# Fitting a minibinder to a sporulation protein

The target is the stage 0 sporulation protein A homolog from a Clostridia bacterium: MEKARVLIVDDQEGVRQLLQETCLLLGYEAMTAKSGLEALDLVQKHNFQIALVDMKMPGLNGLSTTERLLATGKHLNIIVMSGFCDGESEISELSSHLEIAAVMKKPFDLEELKVVLEKNISK

The starting design is a 90-residue minibinder: MKSDLELLFEAAEAMRDPRMLRILEIIEEIIEDPEELAEAAKSAGRLLITVVEERGDEVDPEVLERVERALREMGLDEYAEIIAERRRRQ

Structure prediction before any mutation:
């Protein structure tokens, strides 16, 4: 099986580092983006199988980032990361209107990350 | 009495796995709430199984025993049993 590459989109450096190190430990290749705009640039230059996208980011937020990533037409499974106070209705609305592969809690559930990646990396 | 995070640091040091140590350091740096820290530590503890499985080579039986003990002390009995089974196969 070829290694899958994960794009991690989060404005918090500590979260990006934690998720990147965890992805690497789990056997994936990983790149990080500190903003949605950086994520869009990276997707133009590299191929990714999964993108982990934070819901709350300054500038281009997670919803807008997800919409634009999906609009590229690339085969990219998007997993939205939900923070401590994100509303369930906002996430539910996002899922009903966009083709989201999964939603997971940010970033303190590393076993959930392992499971979600395993389920969404092989199609 | 040792915390879950302290137990994990000891296990990761025994495994000599710098990636696991780095993950634990980051967790300690970014999480201030003690309840969230304990949950993250247990989540990271479950990743020790992945480290053991990835090694594919023989891990020192004494190191495996320390990992198993740490997982049991954390209440991760299901994961500790996975290590115990591996030790029996050596």
């Amino acid at each position: 099986m070829e290694k899958a590459r994960v794009l991690i989109v989060d404005d918090q450096e500590g979260v990006r580092q934690l998720l990147q190190e965890t992805c690497l430990l789990l056997g994936y290749e990983a790149m990080t983006a500190k903003s949605g705009l950086e994520a869009l640039d990276l997707v133009q230059k590299h191929n990714f199988q999964i993108a982990l996208v934070d819901m709350k980011m300054p500038g281009l937020n997670g919803l807008s980032t997800t919409e634009r990533l999906l609009a590229t037409g690339k085969h990219l499974n998007i997993i939205v990361m939900s923070g401590f106070c994100d509303g369930e209705s906002e996430i539910s609305e996002l899922s009903s209107h966009l083709e989201i592969a999964a939603v997971m809690k940010k970033p303190f559930d590393l076993e959930e990350l392992k499971v979600v990646l395993e389920k969404n990396i092989s199609k | 009495m040792k915390s879950d995070l302290e137990l994990l640091f000891e296990a990761a040091e025994a495994m000599r796995d710098p990636r696991m140590l780095r993950i634990l350091e980051i967790i300690e740096e970014i999480i201030e709430d003690p309840e969230e820290l304990a949950e993250a530590a247990k989540s990271a503890g479950r990743l020790l199984i992945t480290v053991v499985e990835e090694r594919g080579d023989e891990v020192d039986p004494e190191v495996l025993e320390r990992v198993e003990r740490a997982l049991r002390e954390m209440g991760l009995d299901e994961y500790a049993e996975i290590i115990a089974e591996r030790r029996r196969r050596q």

The site has a greasy middle and charged edges. One target helix presents Gly14, Gln17, Leu18, Glu21, Thr22 and Leu25, mostly to the binder's second helix. Another presents Leu110, Glu111 and Lys114 to the binder's third helix.

All structures and outcomes here are computed, and none has been confirmed by experiment. Each candidate makes a few swaps in the parent, the best design so far, and replaces it only if predicted to be better.

## Along helices 2 and 3

Binder Ala40, in helix 3, has no steady target contact, while Thr50 rests on target Leu25 and hydrogen-bonds to Lys114. Should A40L+T50Q count as a gain in binding? No, predicted binding is about the same, and the parent stays. Leu40 reaches target Leu110, but Gln50 only grazes target Leu25, Leu26 and Lys114. A gain and a loss may be cancelling.

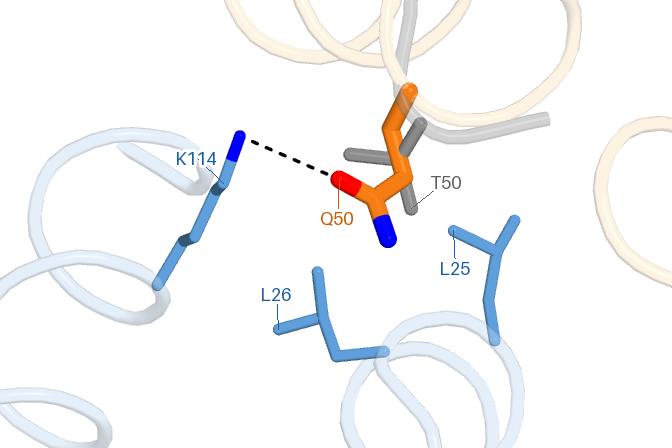
T50Q, with the old side chain in gray, the new one in orange, and target Leu25, Leu26 and Lys114 in blue. Dashes in these pictures mark polar contacts in a single prediction; the text goes by what most predictions agree on, which may be fewer bonds.

Binder Ile23, in helix 2, nestles against target Glu21, Thr22 and Leu25, and Arg46, in helix 3, lies against target Glu111. How does I23Y+R46I affect the bound state? It is predicted to be greatly destabilised. The binder cannot be placed reliably, so the new contacts are unknown. Tyrosine may be too bulky, and isoleucine offers no positive charge to the target's glutamate.

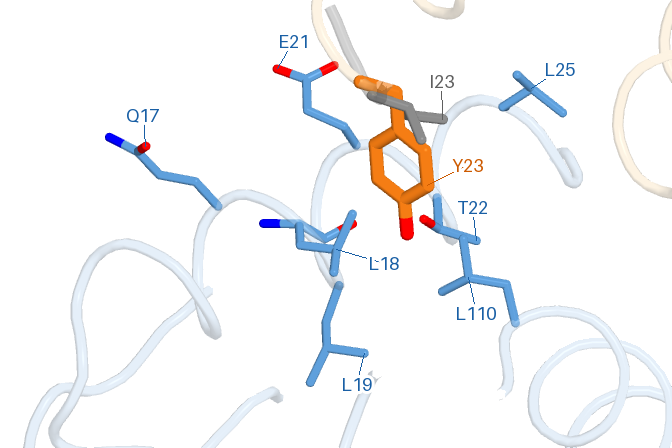
I23Y laid onto the parent's pose, near target Leu18, Glu21, Thr22 and Leu25.

Binder Arg22 touches target Glu21, Val51 touches target Leu25, and Glu39 has no steady partner. Would R22P+E39R+V51I make a stronger or weaker binder? Much weaker, the prediction says, with no trustworthy pose. Proline is a natural suspect because it interrupts a helix's backbone hydrogen bonds, though its effect is not isolated.

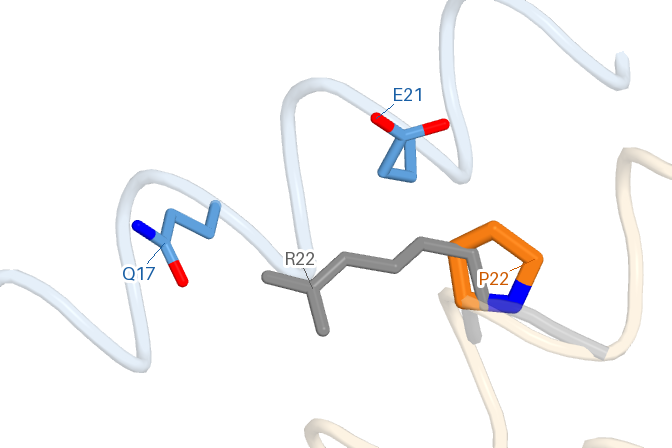
R22P beside target Gln17 and Glu21.

Binder Ile30 covers target Gly14, and Leu47 meets target Leu110. Would I30F+L47R beat the parent at binding? Probably not; it is predicted to fall far short. Its placement is uncertain, but arginine would bring a charge into a hydrophobic contact, and phenylalanine could crowd the backbone at the target's glycine.

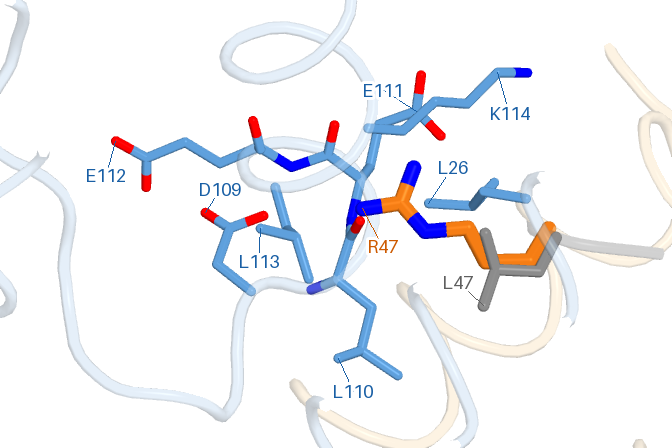
L47R laid onto the parent's pose, near target Leu26, Leu110 and Lys114.

Binder Arg22 leans on target Glu21, and Thr50 links target Leu25 and Lys114. What happens to binding with R22Y+T50Q? It is predicted to drop sharply, and no dependable pose emerges. T50Q was tolerated alongside A40L, which casts suspicion on losing the arginine beside an acid, although Leu40 may have masked a cost of the glutamine.

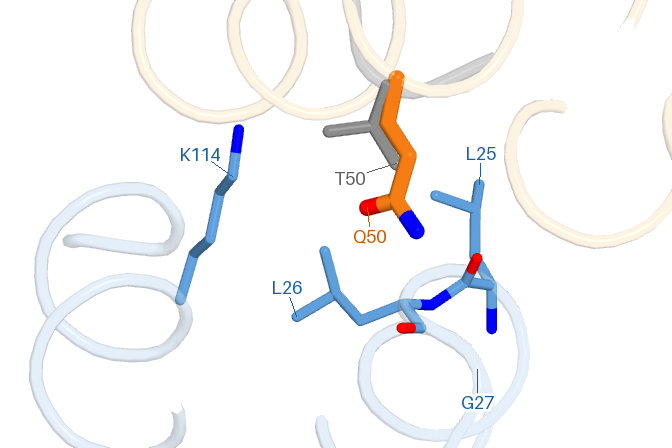
T50Q laid onto the parent's pose, near target Leu25, Leu26 and Lys114.

Binder Asp17 sits in a loop without steady target contact, Ile27 touches target Leu18, and Thr50 still meets target Leu25 and Lys114. After D17N+I27L+T50E, how well does the design bind? Better than before, by prediction, and all three swaps pass into the new parent.

Glu50 forms a salt bridge with target Lys114 and lies against target Glu111 despite their like charges. Leu27 keeps the contact with target Leu18, and Asn17 brushes target Leu25. Binder Arg19, already on target Leu25, adds contact with Leu24 and a salt bridge to Glu21. The new charge pairs plausibly help, but no single swap can take the credit.

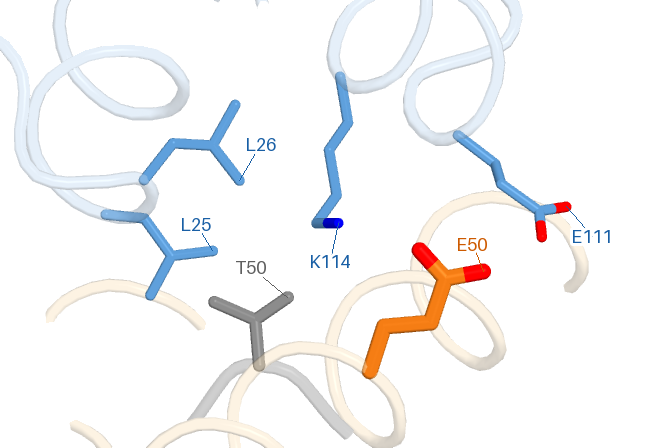
T50E with target Leu25, Leu26, Glu111 and Lys114.

## Around the central leucines and the acidic edge

Binder Ser43 now hydrogen-bonds to target Asp109 and the backbone of Leu110 and Glu111. Binder Arg22 touches target Glu21, as does Ile23, which also covers target Thr22 and Leu25. Is R22Y+I23R+S43K a gain-of-binding variant? No, it is predicted to lose heavily, and the pose is unresolved. Long, charged side chains probably fit poorly where isoleucine and serine sat snugly.

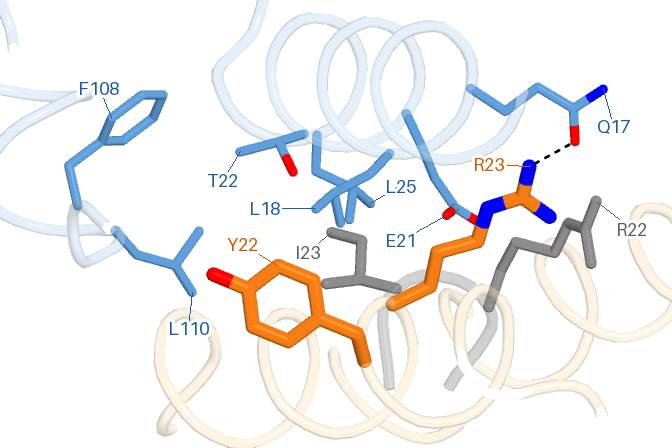
I23R and R22Y near target Leu18, Glu21, Thr22 and Leu25.

In this parent, Arg46 forms a salt bridge with target Glu111, and Leu47 touches target Leu25 and Lys114. What does R46F+L47E do to the bound state? The modelled complex is severely destabilised, leaving no reliable contacts to inspect. Removing a charge pair and pushing an acid toward a target leucine could each be costly.

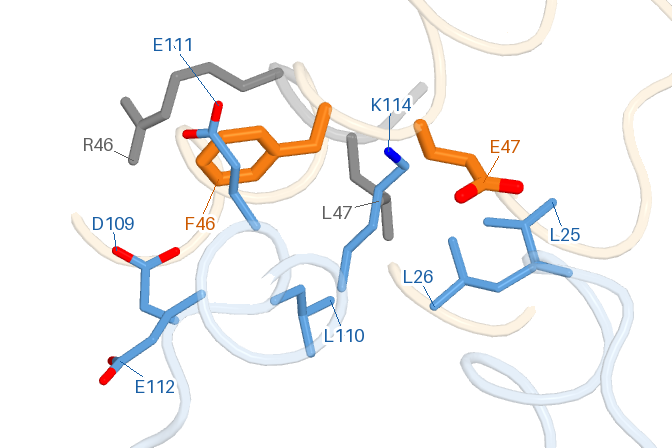
L47E and R46F laid onto the parent's pose, near target Leu25, Leu110, Glu111 and Lys114.

Binder Leu27 rests on target Leu18, across the site from Arg46 and its target partner Glu111. Is the binder stronger or weaker with L27V+R46F? It is predicted to be far weaker, with no settled pose. Valine may be too short to reach the target leucine, and phenylalanine cannot replace the salt bridge.

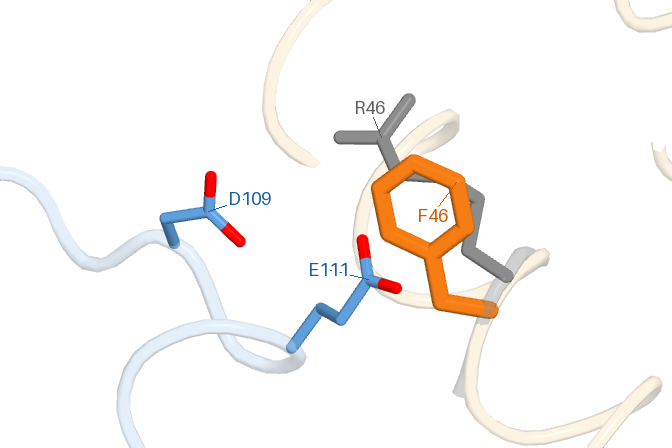
R46F laid onto the parent's pose, beside target Asp109 and Glu111.

Binder Ser43 holds target Asp109 and the adjoining backbone, while Leu47 contacts target Leu25 and Lys114. Would S43I+L47M outdo the parent? Probably not; its computed binding is far poorer, and its position is unclear. Methionine keeps leucine's greasy character, so the likelier culprit is isoleucine, which adds bulk and lacks serine's hydroxyl.

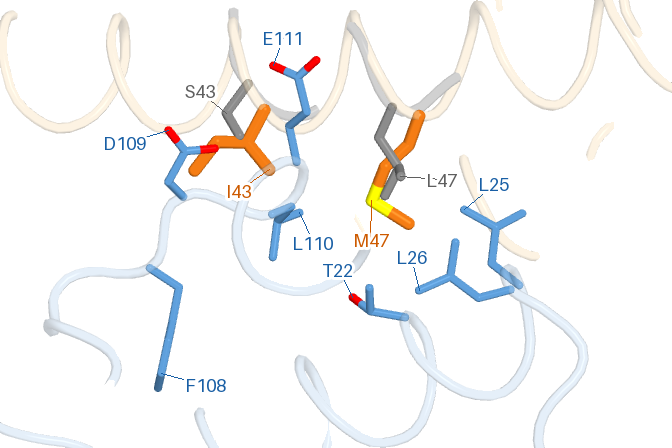
L47M and S43I laid onto the parent's pose, near target Leu25, Asp109, Leu110 and Glu111.

## The ends of helix 2 and the scaffold beyond

At one end of helix 2, Arg19 pairs with target Glu21 and lies along Leu24 and Leu25. At the other, binder Ile30 covers target Gly14. What happens to binding with R19Q+I30N? Predicted binding goes down steeply.

Gln19 keeps the leucine contacts without the salt bridge, and Asn30 scarcely reaches target Gly14. Elsewhere, binder Ser43 loses its bond to the backbone of target Glu111, and binder Glu54 loses a salt bridge with target Lys114. Loosening both ends of one helix may unsettle its neighbour.

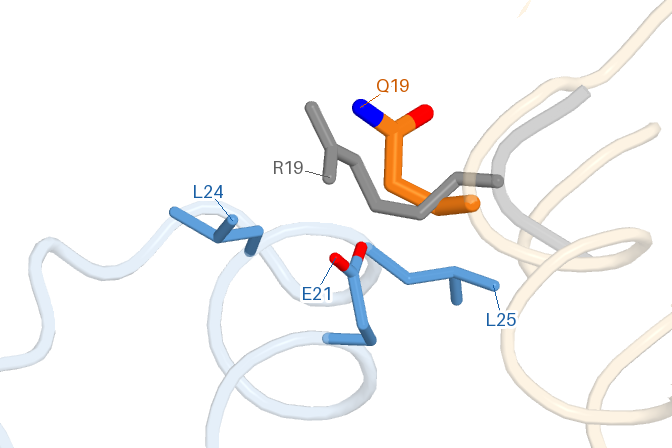
R19Q with target Glu21, Leu24 and Leu25.

Binder Phe9, in helix 1, and Asp33, in a loop, make no steady contact with the target. How well does the design bind after F9R+D33S? It is predicted to bind better, and it becomes the parent.

Neither new residue holds the target. Binder Arg55 gains a hydrogen bond to the backbone of target Leu25, while Ser43 loses its hydrogen bond to target Asp109. The contacts do not readily explain the gain, which might come from a more positive overall charge or a subtle shift in the fold.

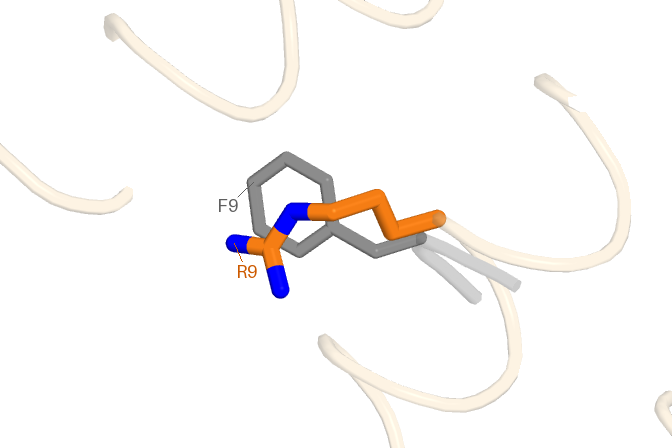
F9R, with no target residue close enough to draw.

## Across the leucine patch and its charged rim

Binder Leu47 now sits among target Leu25, Leu110 and Lys114, and Arg46 still pairs with target Glu111. Does R46K+L47F gain binding? No, a large loss is predicted.

Lys46 makes no steady contact despite keeping the charge. Phe47 touches more of the target, adding Thr22 and Leu26, but binder Glu54 and Arg55 lose their bonds to target Lys114 and Leu25. The ring may wedge that end of helix 3 away, so more contact need not mean a better fit.

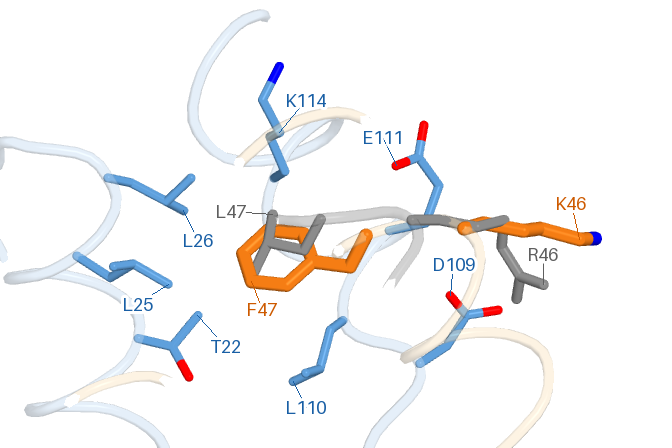
L47F and R46K with target Thr22, Leu25, Leu26, Leu110, Glu111 and Lys114.

A turn along from Leu47 and its contacts with target Leu25, Leu110 and Lys114, binder Val51 skims target Leu25 and Leu26. How does the bound state fare with L47E+V51I? It is predicted to be much less stable, with no credible pose. Burying glutamate among leucines seems the likeliest problem, though neither swap has been tried alone.

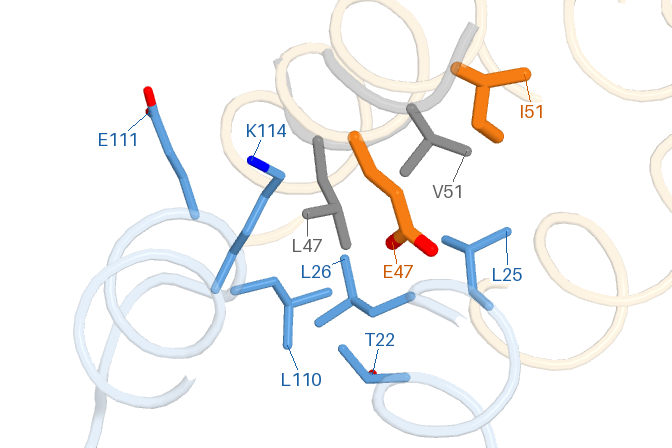
L47E and V51I laid onto the parent's pose, near target Leu25, Leu26, Leu110 and Lys114.

Binder Arg19 and Arg46 form salt bridges with target Glu21 and Glu111, respectively. Would R19H+R46E give a stronger or weaker binder? A much weaker one is predicted.

His19 keeps target Leu24 and Leu25 but offers Glu21 only a hydrogen bond, and Glu46 places a negative charge beside target Glu111. Binder Ile30 and Ile31 reach target Phe108, while the bonds from binder Glu54 and Arg55 disappear. Lost attraction and added repulsion probably outweigh the extra packing.

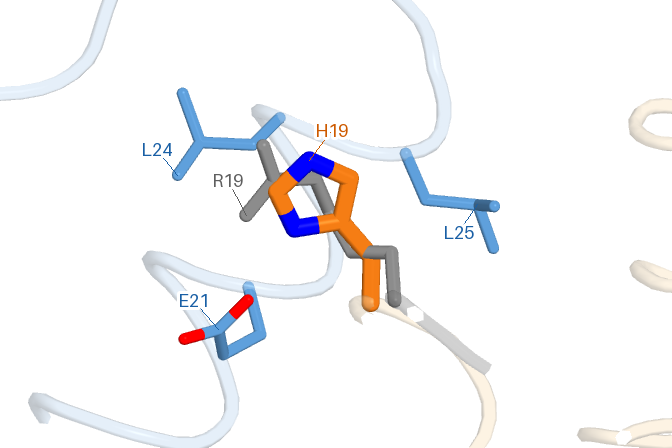
R19H beside target Glu21, Leu24 and Leu25.

Binder Asn17 only brushes target Leu25, whereas Ile23 fits against target Glu21, Thr22 and Leu25. If built, would N17Y+I23L beat the parent? Probably not; it is expected to fall well short.

Tyr17 settles on target Leu25, while Leu23 keeps target Thr22 but trades Glu21 and Leu25 for Leu18 and Leu110. Binder Glu54 and Arg55 again lose their bonds. Either the loop's new bulk or leucine's different branching could shift how the binder sits.

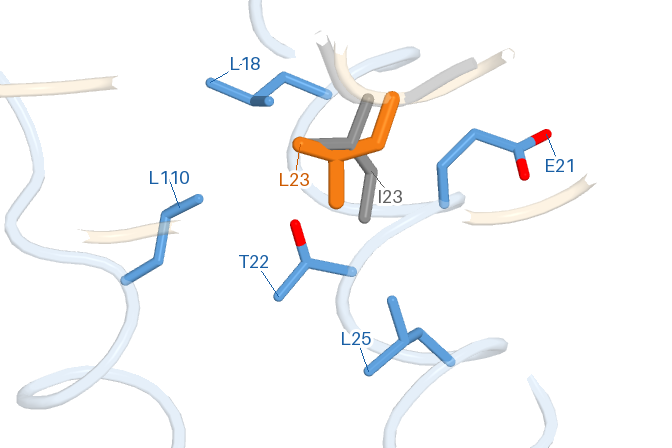
I23L among target Leu18, Glu21, Thr22, Leu25 and Leu110.

Binder Glu50 touches target Glu111 and pairs with Lys114, while Ile23 occupies its niche at target Glu21, Thr22 and Leu25. Where does binding go with I23M+E50Q? Down, according to the prediction.

Met23 keeps isoleucine's contacts and adds target Leu18, but Gln50 hardly meets target Lys114, and binder Arg55 loses its hydrogen bond. The missing salt bridge is a plausible cause. The drop is smaller than with other candidates altering position 23, perhaps because methionine is flexible, though their companion swaps differ.

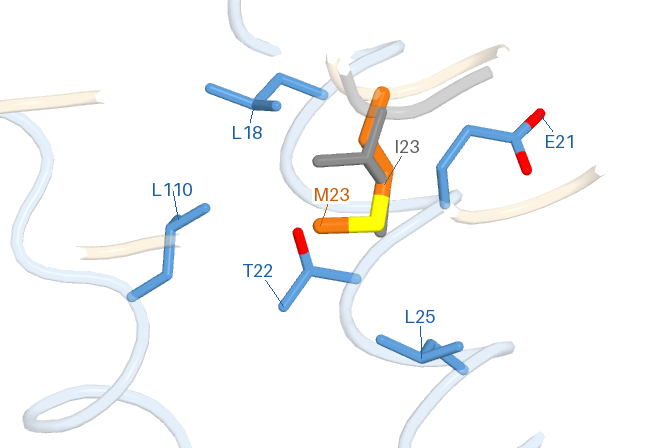
I23M with target Leu18, Glu21, Thr22, Leu25 and Leu110.

Binder Ser43 touches target Asp109 and hydrogen-bonds to the backbone of Leu110, while Arg19 spans target Glu21, Leu24 and Leu25. After R19K+S43F, how well does the design bind? Far less well, by prediction.

Lys19 retains the leucines but misses target Glu21. Phe43 exchanges the hydrogen bond for packing against target Thr22, Pro107, Phe108 and Leu110. Binder Leu47 and Glu54 lose hold of target Lys114, which ends up near the binder's similarly charged Arg46. This suggests that the ring displaces helix 3.

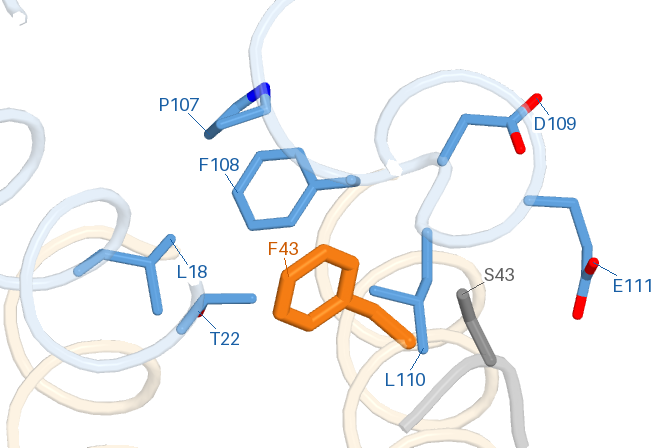
S43F near target Thr22, Pro107, Phe108, Asp109 and Leu110.

Binder Arg19 and Ile23 both contact target Glu21 and Leu25, and Val51 lightly touches target Leu25 and Leu26. Should R19K+I23T+V51R be considered a gain in binding? No, the predicted loss is large, and the pose is too uncertain to read. Threonine would supply less hydrophobic surface, and arginine would bring charge to the leucine patch.

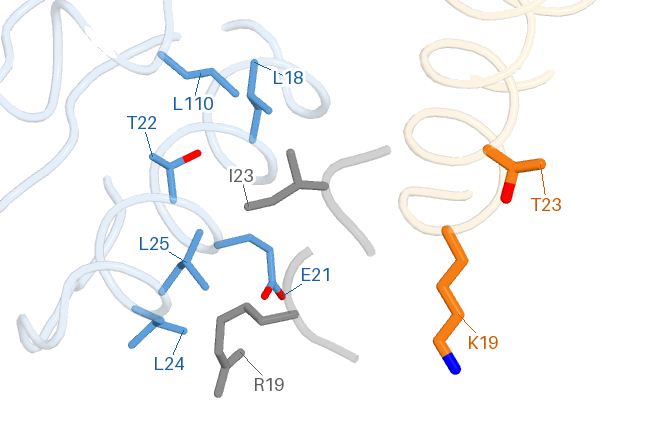
I23T and R19K laid onto the parent's pose, near target Glu21, Thr22, Leu24 and Leu25.

## What this target wants from a binder

The best design carries F9R+D17N+I27L+D33S+T50E. Its interface is modelled with confidence, and it is predicted to bind far better than the start.

Its sequence is: MKSDLELLREAAEAMRNPRMLRILEILEEIIESPEELAEAAKSAGRLLIEVVEERGDEVDPEVLERVERALREMGLDEYAEIIAERRRRQ

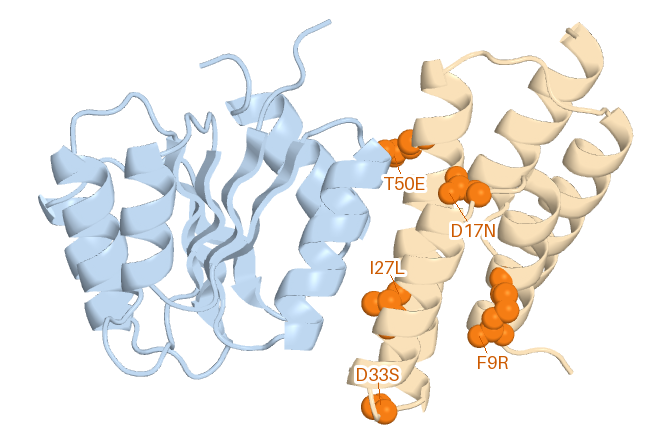
The final complex, with the target in pale blue, the binder in pale orange and side chains that differ from the start as orange spheres.

The predictions favor medium-sized hydrophobic side chains in the middle. Binder Ile23, Ile26, Leu27 and Ile30 follow the target helix between Leu25 and Gly14, and binder Leu47 joins target Leu25 to Leu110. Beside them, binder position 43 appears to suit a small, hydrogen-bonding serine that can approach the backbone of target Leu110.

Around the rim, they favor complementary charges: binder Arg19 for target Glu21, Arg46 for target Glu111, and Glu50 and Glu54 for target Lys114. Binder Arg22 also rests on target Glu21, while Arg55 hydrogen-bonds to the backbone of target Leu25, and Tyr79 to target Glu111. Lysine does not reproduce arginine's modelled salt bridge at binder position 19 or 46.

Because the swaps come in groups, rules for single positions remain inferences. Still, the predictions argue against charges or aromatic rings at binder positions 23 and 47, bulk at 43, proline in helix 2, and giving up the rim's salt bridges for extra packing. They also suggest that positions away from the interface, such as 9 and 33, are worth exploring.